Biochemist: How does a nanobody cover a largely helical surface where greasy side chains lie among long, positively charged ones? That is the problem posed by this STAS domain-containing protein from a Planctomycetota bacterium.

The target is: MNVSPVVQQEENGVHIVSFQHDQQGQANADLVLTYFANEFLPGTAGHRRLVIDLTGVLSLNSASLGPLVQKLREMHDLDGHLALTGVTSPALKEIFALTRFDKVFPIYATRAEAIAAVRGPANAK

The starting nanobody, numbered sequentially and not by an antibody scheme, is: QVQLVETGGGLVQPGGSLRLSCTASGFDFDYYVMTWYRQAPGKQRELVAVINPFKGLTNYTDSVRGRFTISRDNTKNMVYLQMNSLKPEDTAVYYCNVFLGNSWGQGTQVTVSS

Computed backbone of the complex, before any changes:
């Protein structure tokens, strides 16, 4: 039984999902796909503050994009907060631009900025 | 199973209009970006229009912008393509799909000819 390459962390009340990288700085594409298709929604259930760090993810497919949209809607329904970071590869940027996900998801240049945006103790007032 | 059924194609004269329809099933339609593609004989399938499931945001390839309008009805699991000011170069088989999806319907033929 293989362990998922997904790294899950808690930082200041924020749940963070990221991916292990190979020596070239890339996440394994098949394992990223499998995670989003099968593990992402149950594995992030109940978290109202979520950051997804896509650093090293070079592309996504339809099986990955659907769960991302579903999580965004779940977060809206729960008054939760979701942010993305690590949207840096040209292929991934193109996917987000074509689909208009660049206008749908809050996307930040760094993990620290994404965490600050969803954390909210300073913004909860 | 993802299933996609395209209808509404036909023969029209240049400057005419057609409305294509797509019925989608086998997935939770409300969470997916839907697309129209087209394929002319001897050419690769190309993206035509995209509609985001969130707030209905859209995008188009440059050659159809301003002439074609993609829309969706989430209550019926349907996607539409309104095609106006049709040109001979719009002649193709038109397919709907999930964005980056790998399951294809039979498509619907659009022929624009004098």
């Amino acid at each position: 039984m293989n362990v998922s390459p997904v790294v899950q962390q808690e930082e200041n009340g924020v749940h963070i999902v990221s991916f292990q990288h190979d020596q070239q700085g890339q996440a394994n594409a098949d394992l990223v796909l499998t995670y989003f298709a099968n593990e992402f929604l149950p594995g992030t259930a109940g978290h109202r503050r979520l950051v997804i760090d896509l650093t090293g993810v070079l592309s996504l497919n339809s099986a990955s994009l659907g769960p991302l949209v579903q999580k965004l809607r779940e977060m809206h329904d729960l008054d939760g907060h979701l942010a993305l970071t690590g949207v840096t590869s040209p292929a991934l940027k193109e996917i987000f631009a074509l689909t208009r996900f660049d206008k749908v998801f809050p996307i930040y240049a760094t993990r620290a900025e994404a965490i600050a945006a969803v954390r909210g103790p300073a913004n909860a007032k | 199973q993802v299933q996609l059924v395209e209808t509404g194609g036909g023969l029209v004269q240049p400057g005419g209009s057609l409305r294509l329809s797509c019925t989608a099933s086998g997935f939770d339609f409300d969470y997916y970006v839907m697309t129209w593609y087209r394929q002319a004989p001897g050419k690769q399938r190309e993206l035509v229009a995209v509609i985001n499931p969130f707030k209905g945001l859209t995008n188009y390839t440059d050659s159809v912008r301003g002439r074609f309008t993609i829309s969706r009805d989430n209550t019926k699991n349907m996607v539409y393509l309104q095609m106006n000011s049709l040109k001979p170069e719009d002649t193709a088989v038109y397919y709907c799909n999930v964005f980056l999806g790998n399951s294809w319907g039979q498509g619907t033929q659009v022929t624009v000819s004098s």

Structural biologist: Every structure and binding outcome here is computed, with no affinity measurement behind it.

Biochemist: Is binding better after the binder changes D30→E in CDR1 and G56→D in CDR2?

Structural biologist: Better, yes, in the prediction, so this design becomes the incumbent. Position 30 keeps its backbone hydrogen bond to target R73, and position 56 has no steady contact either way. Extra negative charge may suit this arginine-bearing surface, but the contacts don't explain the gain or separate the changes.

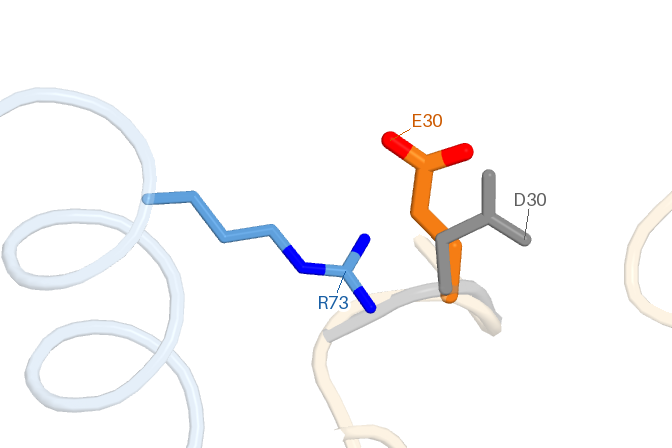
D30→E beside target R73, with the old side chain gray, the new one orange and the target blue. These views use one predicted model apiece and draw its polar contacts as dashes; the discussion ignores those that don't recur across predictions.

Biochemist: Suppose Y31→D were present in CDR1. Would this become a poorer binder?

Structural biologist: Yes, a poorer one is predicted. Y31 lies against target V69, Q70 and R73, while aspartate offers only a salt bridge to R73. An exposed ion pair probably cannot repay the loss of a broad ring.

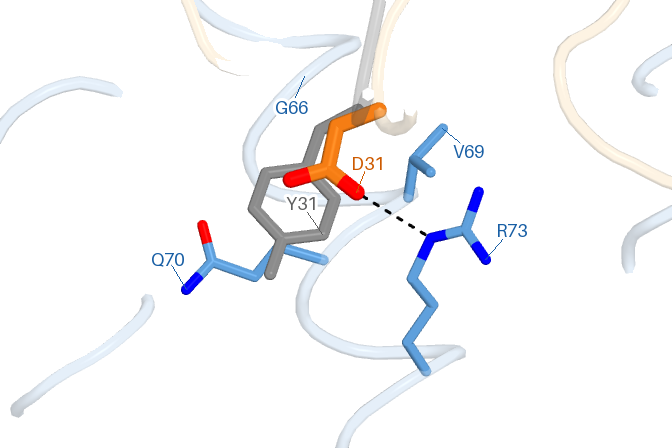
Y31→D with target G66, V69, Q70 and R73.

Biochemist: Do Y31→F and Y32→N together leave affinity intact?

Structural biologist: Yes, predicted affinity is intact, and the incumbent stays. F31 covers the same target residues as tyrosine, suggesting the ring matters more than its hydroxyl. Y32 rests on target G66, whereas N32 only grazes S62 and G66. The two effects could also cancel.

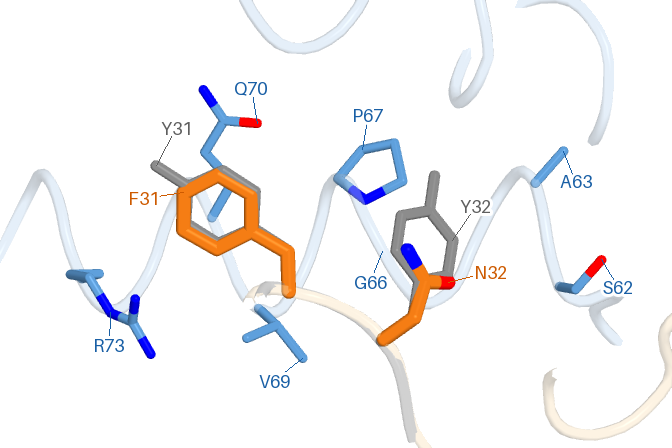
Y31→F and Y32→N with target S62, G66, V69, Q70 and R73.

Biochemist: Is E30→W expected to increase affinity?

Structural biologist: No, a decrease is expected. Tryptophan leans on target R73, but the backbone hydrogen bond disappears along with the negative charge. Perhaps its bulk shifts the loop.

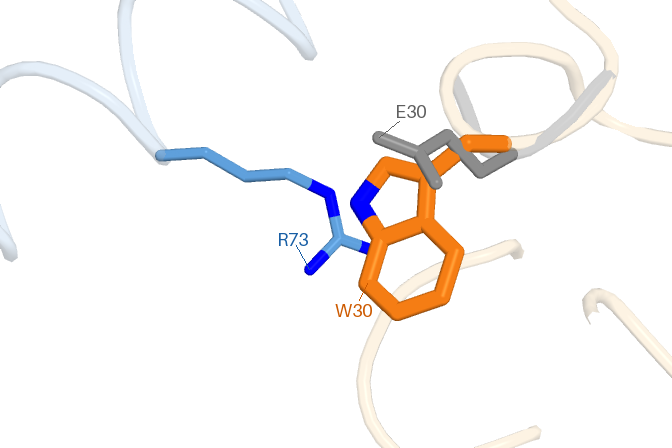
E30→W beside target R73.

Biochemist: Is binding better after F54→W in CDR2, or not?

Structural biologist: The model says better, and this is the new incumbent. Both rings contact target L72, R73 and V104, but tryptophan trades V69 for H76. The larger ring seems to fill this partly greasy patch better, even though binder Y31 loses target V69 and binder N52 loses target F101.

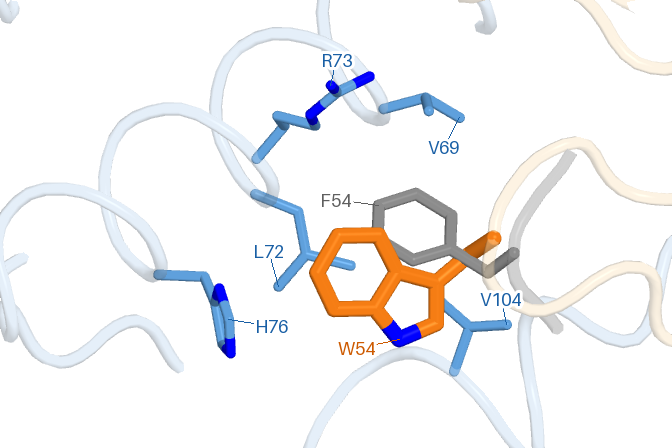
F54→W with target V69, L72, R73, H76 and V104.

Biochemist: Would N52→W in CDR2 with L100→V in CDR3 make a poorer binder?

Structural biologist: Yes, a far poorer one by prediction. In the incumbent, N52 hydrogen-bonds to the backbone of target T99, and L100 touches target N61 and I95. The new design cannot be placed reliably. Crowding at 52 is plausible, but either change could be responsible.

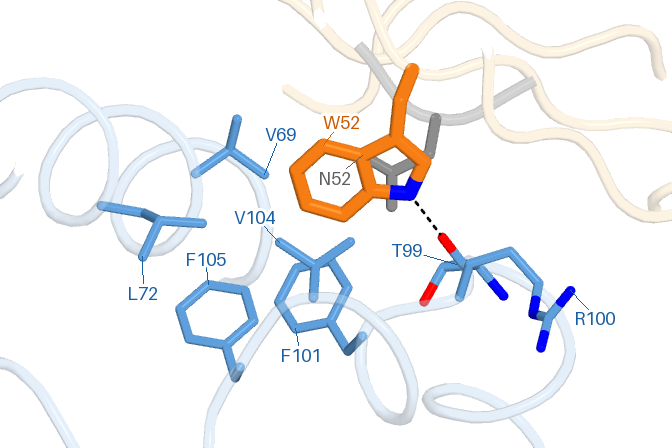
N52→W with target T99, R100, F101 and V104.

Biochemist: Does V33→Y in CDR1 preserve affinity?

Structural biologist: No, predicted affinity drops sharply. Valine nestles against target T99 and F101, and with tyrosine no trustworthy arrangement emerges. I infer that there is too little room for the ring.

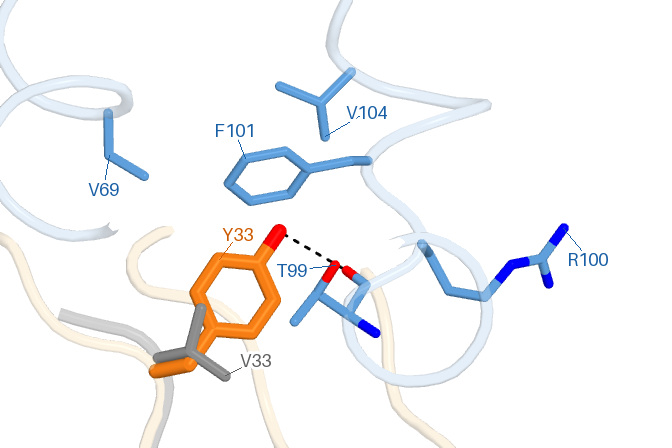
V33→Y with target V69, T99 and F101.

Biochemist: Should we expect higher affinity from Y32→F?

Structural biologist: No, lower is expected. Both rings sit on target G66, so the contacts don't explain it. Since asparagine is tolerated here alongside Y31→F, a polar group may help.

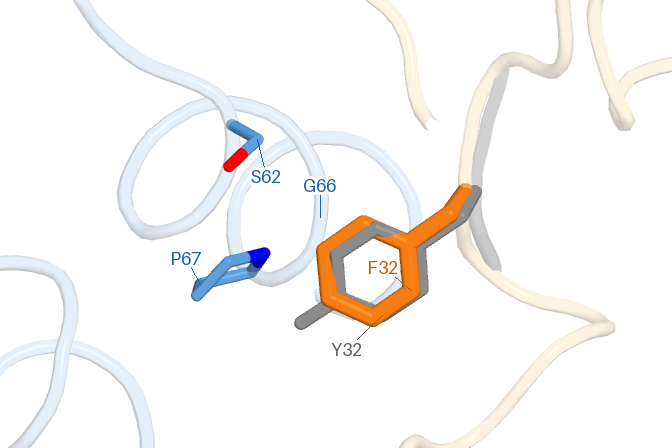
Y32→F with target S62, G66 and P67.

Biochemist: Is binding better with Y32→F plus N59→D in CDR2?

Structural biologist: No, it is modelled as far worse. F32 touches target S62 and G66. D59 gains a salt bridge to target R100 but loses asparagine's hydrogen bonds to the backbone of target A97 and L98. Y32→F alone costs less, so N59→D probably adds harm: an amide can donate hydrogen bonds to backbone carbonyls, while a carboxylate cannot.

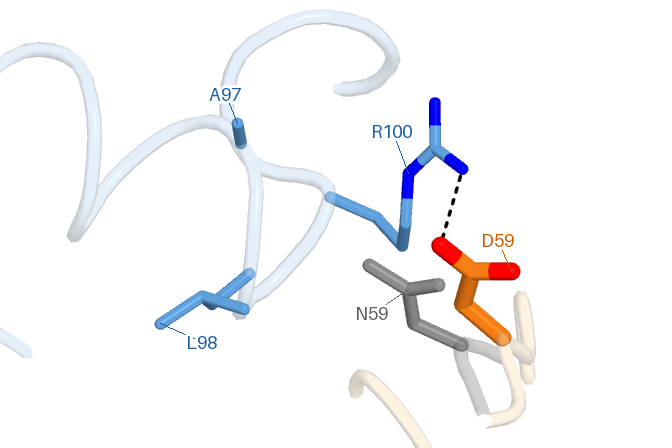
N59→D with target A97, L98 and R100.

Biochemist: Suppose we had W54→F and L100→A. A poorer binder?

Structural biologist: Yes, a much poorer one is predicted. F54 gives up target H76, and A100 keeps target N61 but no longer reaches I95. New contacts elsewhere, including binder Y32 and V98 with target S62, don't compensate. We already know the model prefers tryptophan at 54, and shortening the leucine may add to the loss.

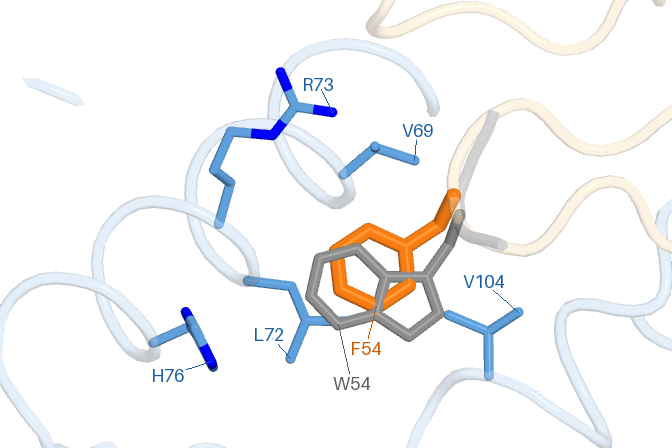
W54→F with target V69, L72, R73, H76 and V104.

Biochemist: Does affinity survive Y31→L?

Structural biologist: No, computed affinity falls steeply. In this incumbent Y31 contacts target Q70, while leucine touches Q70 and R73, and binder L100 loses target N61. That hardly explains so large a fall, though the variants at 31 together suggest a preference for a flat aromatic ring.

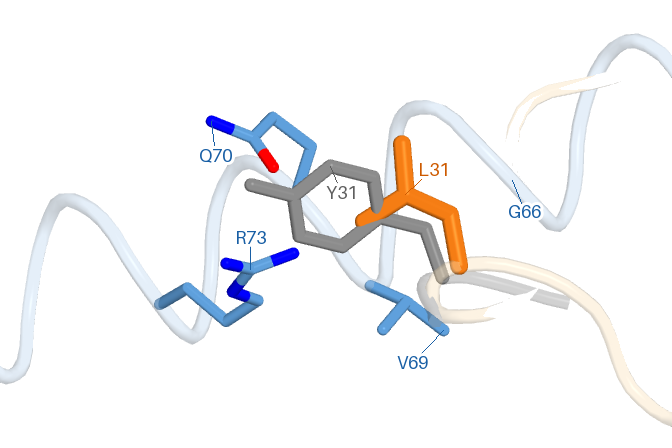
Y31→L with target G66, V69, Q70 and R73.

Biochemist: Are N52→S and, in CDR3, F99→Y expected to raise affinity?

Structural biologist: No, a large decrease is expected. Serine loses the hydrogen bond to the backbone of target T99, merely brushing T99 and V104, and binder W54 loses target H76. Y99 keeps phenylalanine's contacts with target L65, I95, L98 and T99, but brings a hydroxyl to a mostly oily patch. Either change could be costly.

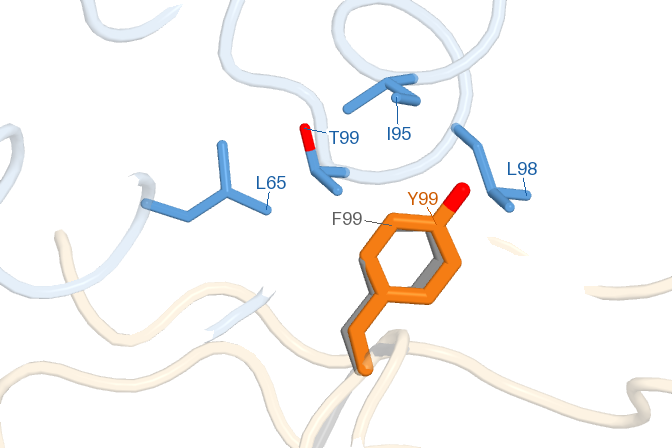
F99→Y with target L65, I95, L98 and T99.

Biochemist: Is binding better after Y32→W with T58→M in CDR2?

Structural biologist: No, the prediction is far worse. The ring at 32 moves from target G66 to S62 and A63, while position 58 only skims target R100 before and after. Binder L100 loses target N61, and binder N52 and L57 pick up target F101 and K103. The interface seems to shift, but I cannot single out either change.

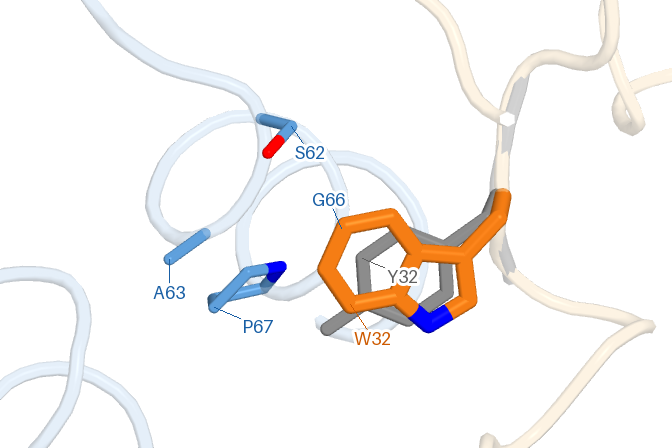
Y32→W with target S62, A63, G66 and P67.

Biochemist: Would N52→S with N59→L weaken the binder?

Structural biologist: Yes, greatly, according to the model, which finds no dependable binding geometry. Both amides that bond to the target backbone, at A97, L98 and T99, are gone. They may anchor CDR2, though this design cannot separate their roles.

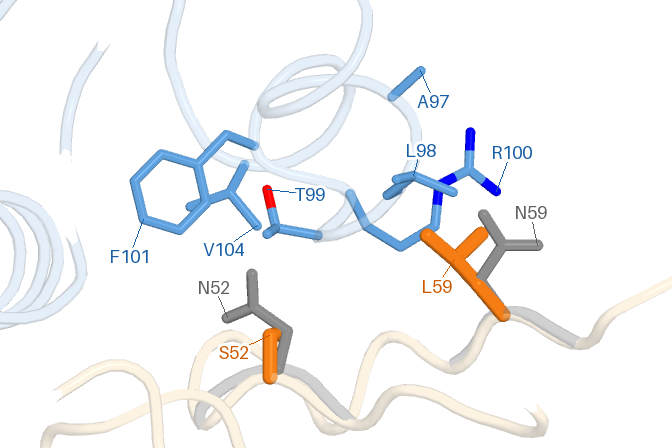
N59→L and N52→S laid onto the incumbent's pose, with target A97, L98, T99 and R100.

Biochemist: Does T58→L leave affinity intact?

Structural biologist: No, predicted affinity drops a long way. Threonine scarcely meets target R100, while L58 makes a backbone hydrogen bond to it, and binder Y31 regains target V69. However, binder N59 loses its bond to target A97 and its packing against R100, and binder W54 loses target H76. Threonine may help hold CDR2 in shape.

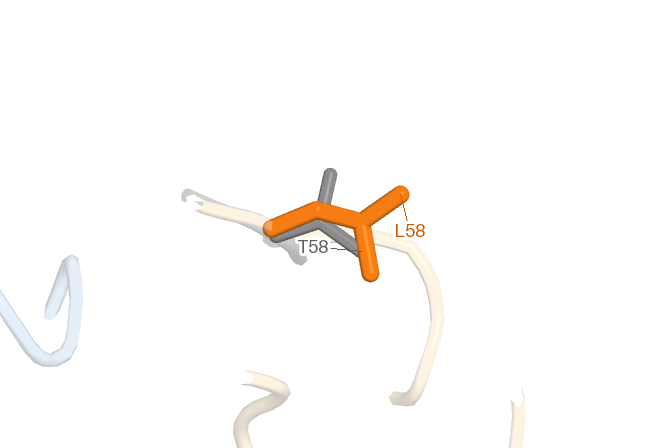
T58→L, with no target residue close enough to be drawn.

Biochemist: Is F99→I expected to increase affinity?

Structural biologist: No, a large decrease is expected. Isoleucine retains target I95, L98 and T99 but misses L65. Binder L47 and V50 now touch target L98, while binder N59 loses its bond to target A97. Being greasy seems insufficient here without the ring's reach.

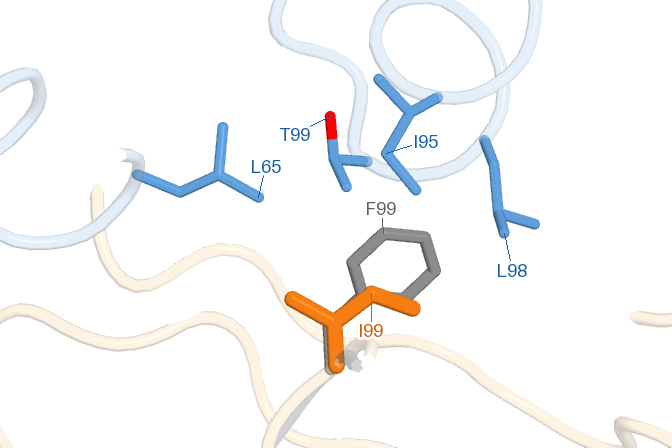
F99→I with target L65, I95, L98 and T99.

Biochemist: Which design comes out best?

Structural biologist: The incumbent carrying D30→E, G56→D and F54→W, predicted to bind far better than the start. Its interface is modelled with confidence, and there E30 forms a salt bridge with target R73.

Its sequence is: QVQLVETGGGLVQPGGSLRLSCTASGFDFEYYVMTWYRQAPGKQRELVAVINPWKDLTNYTDSVRGRFTISRDNTKNMVYLQMNSLKPEDTAVYYCNVFLGNSWGQGTQVTVSS

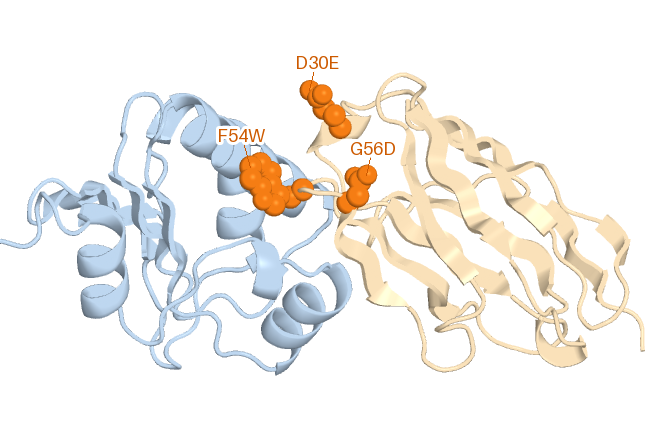
The final complex, target pale blue and binder pale orange, with side chains that differ from the start as orange spheres.

Biochemist: So what does this target want from a binder?

Structural biologist: The predictions favor two aromatic anchors: binder W54 against target L72, R73, H76 and V104, and binder F99 across target L65, I95, L98 and T99. They favor compact V33 against target T99 and F101, an aromatic ring at binder 31 near target Q70, and an acid at binder 30 near target R73. Binder N52 and N59 supply amides for the target's backbone, and L100 covers target I95, though these three are changed only in pairs. Keep binder Y32 and T58 too.

The predictions disfavor bulk at binder 30 or 33, leucine at 31 or 58, phenylalanine at 32, isoleucine at 99, and salt bridges bought by giving up a ring or hydrogen bonds to the target's backbone.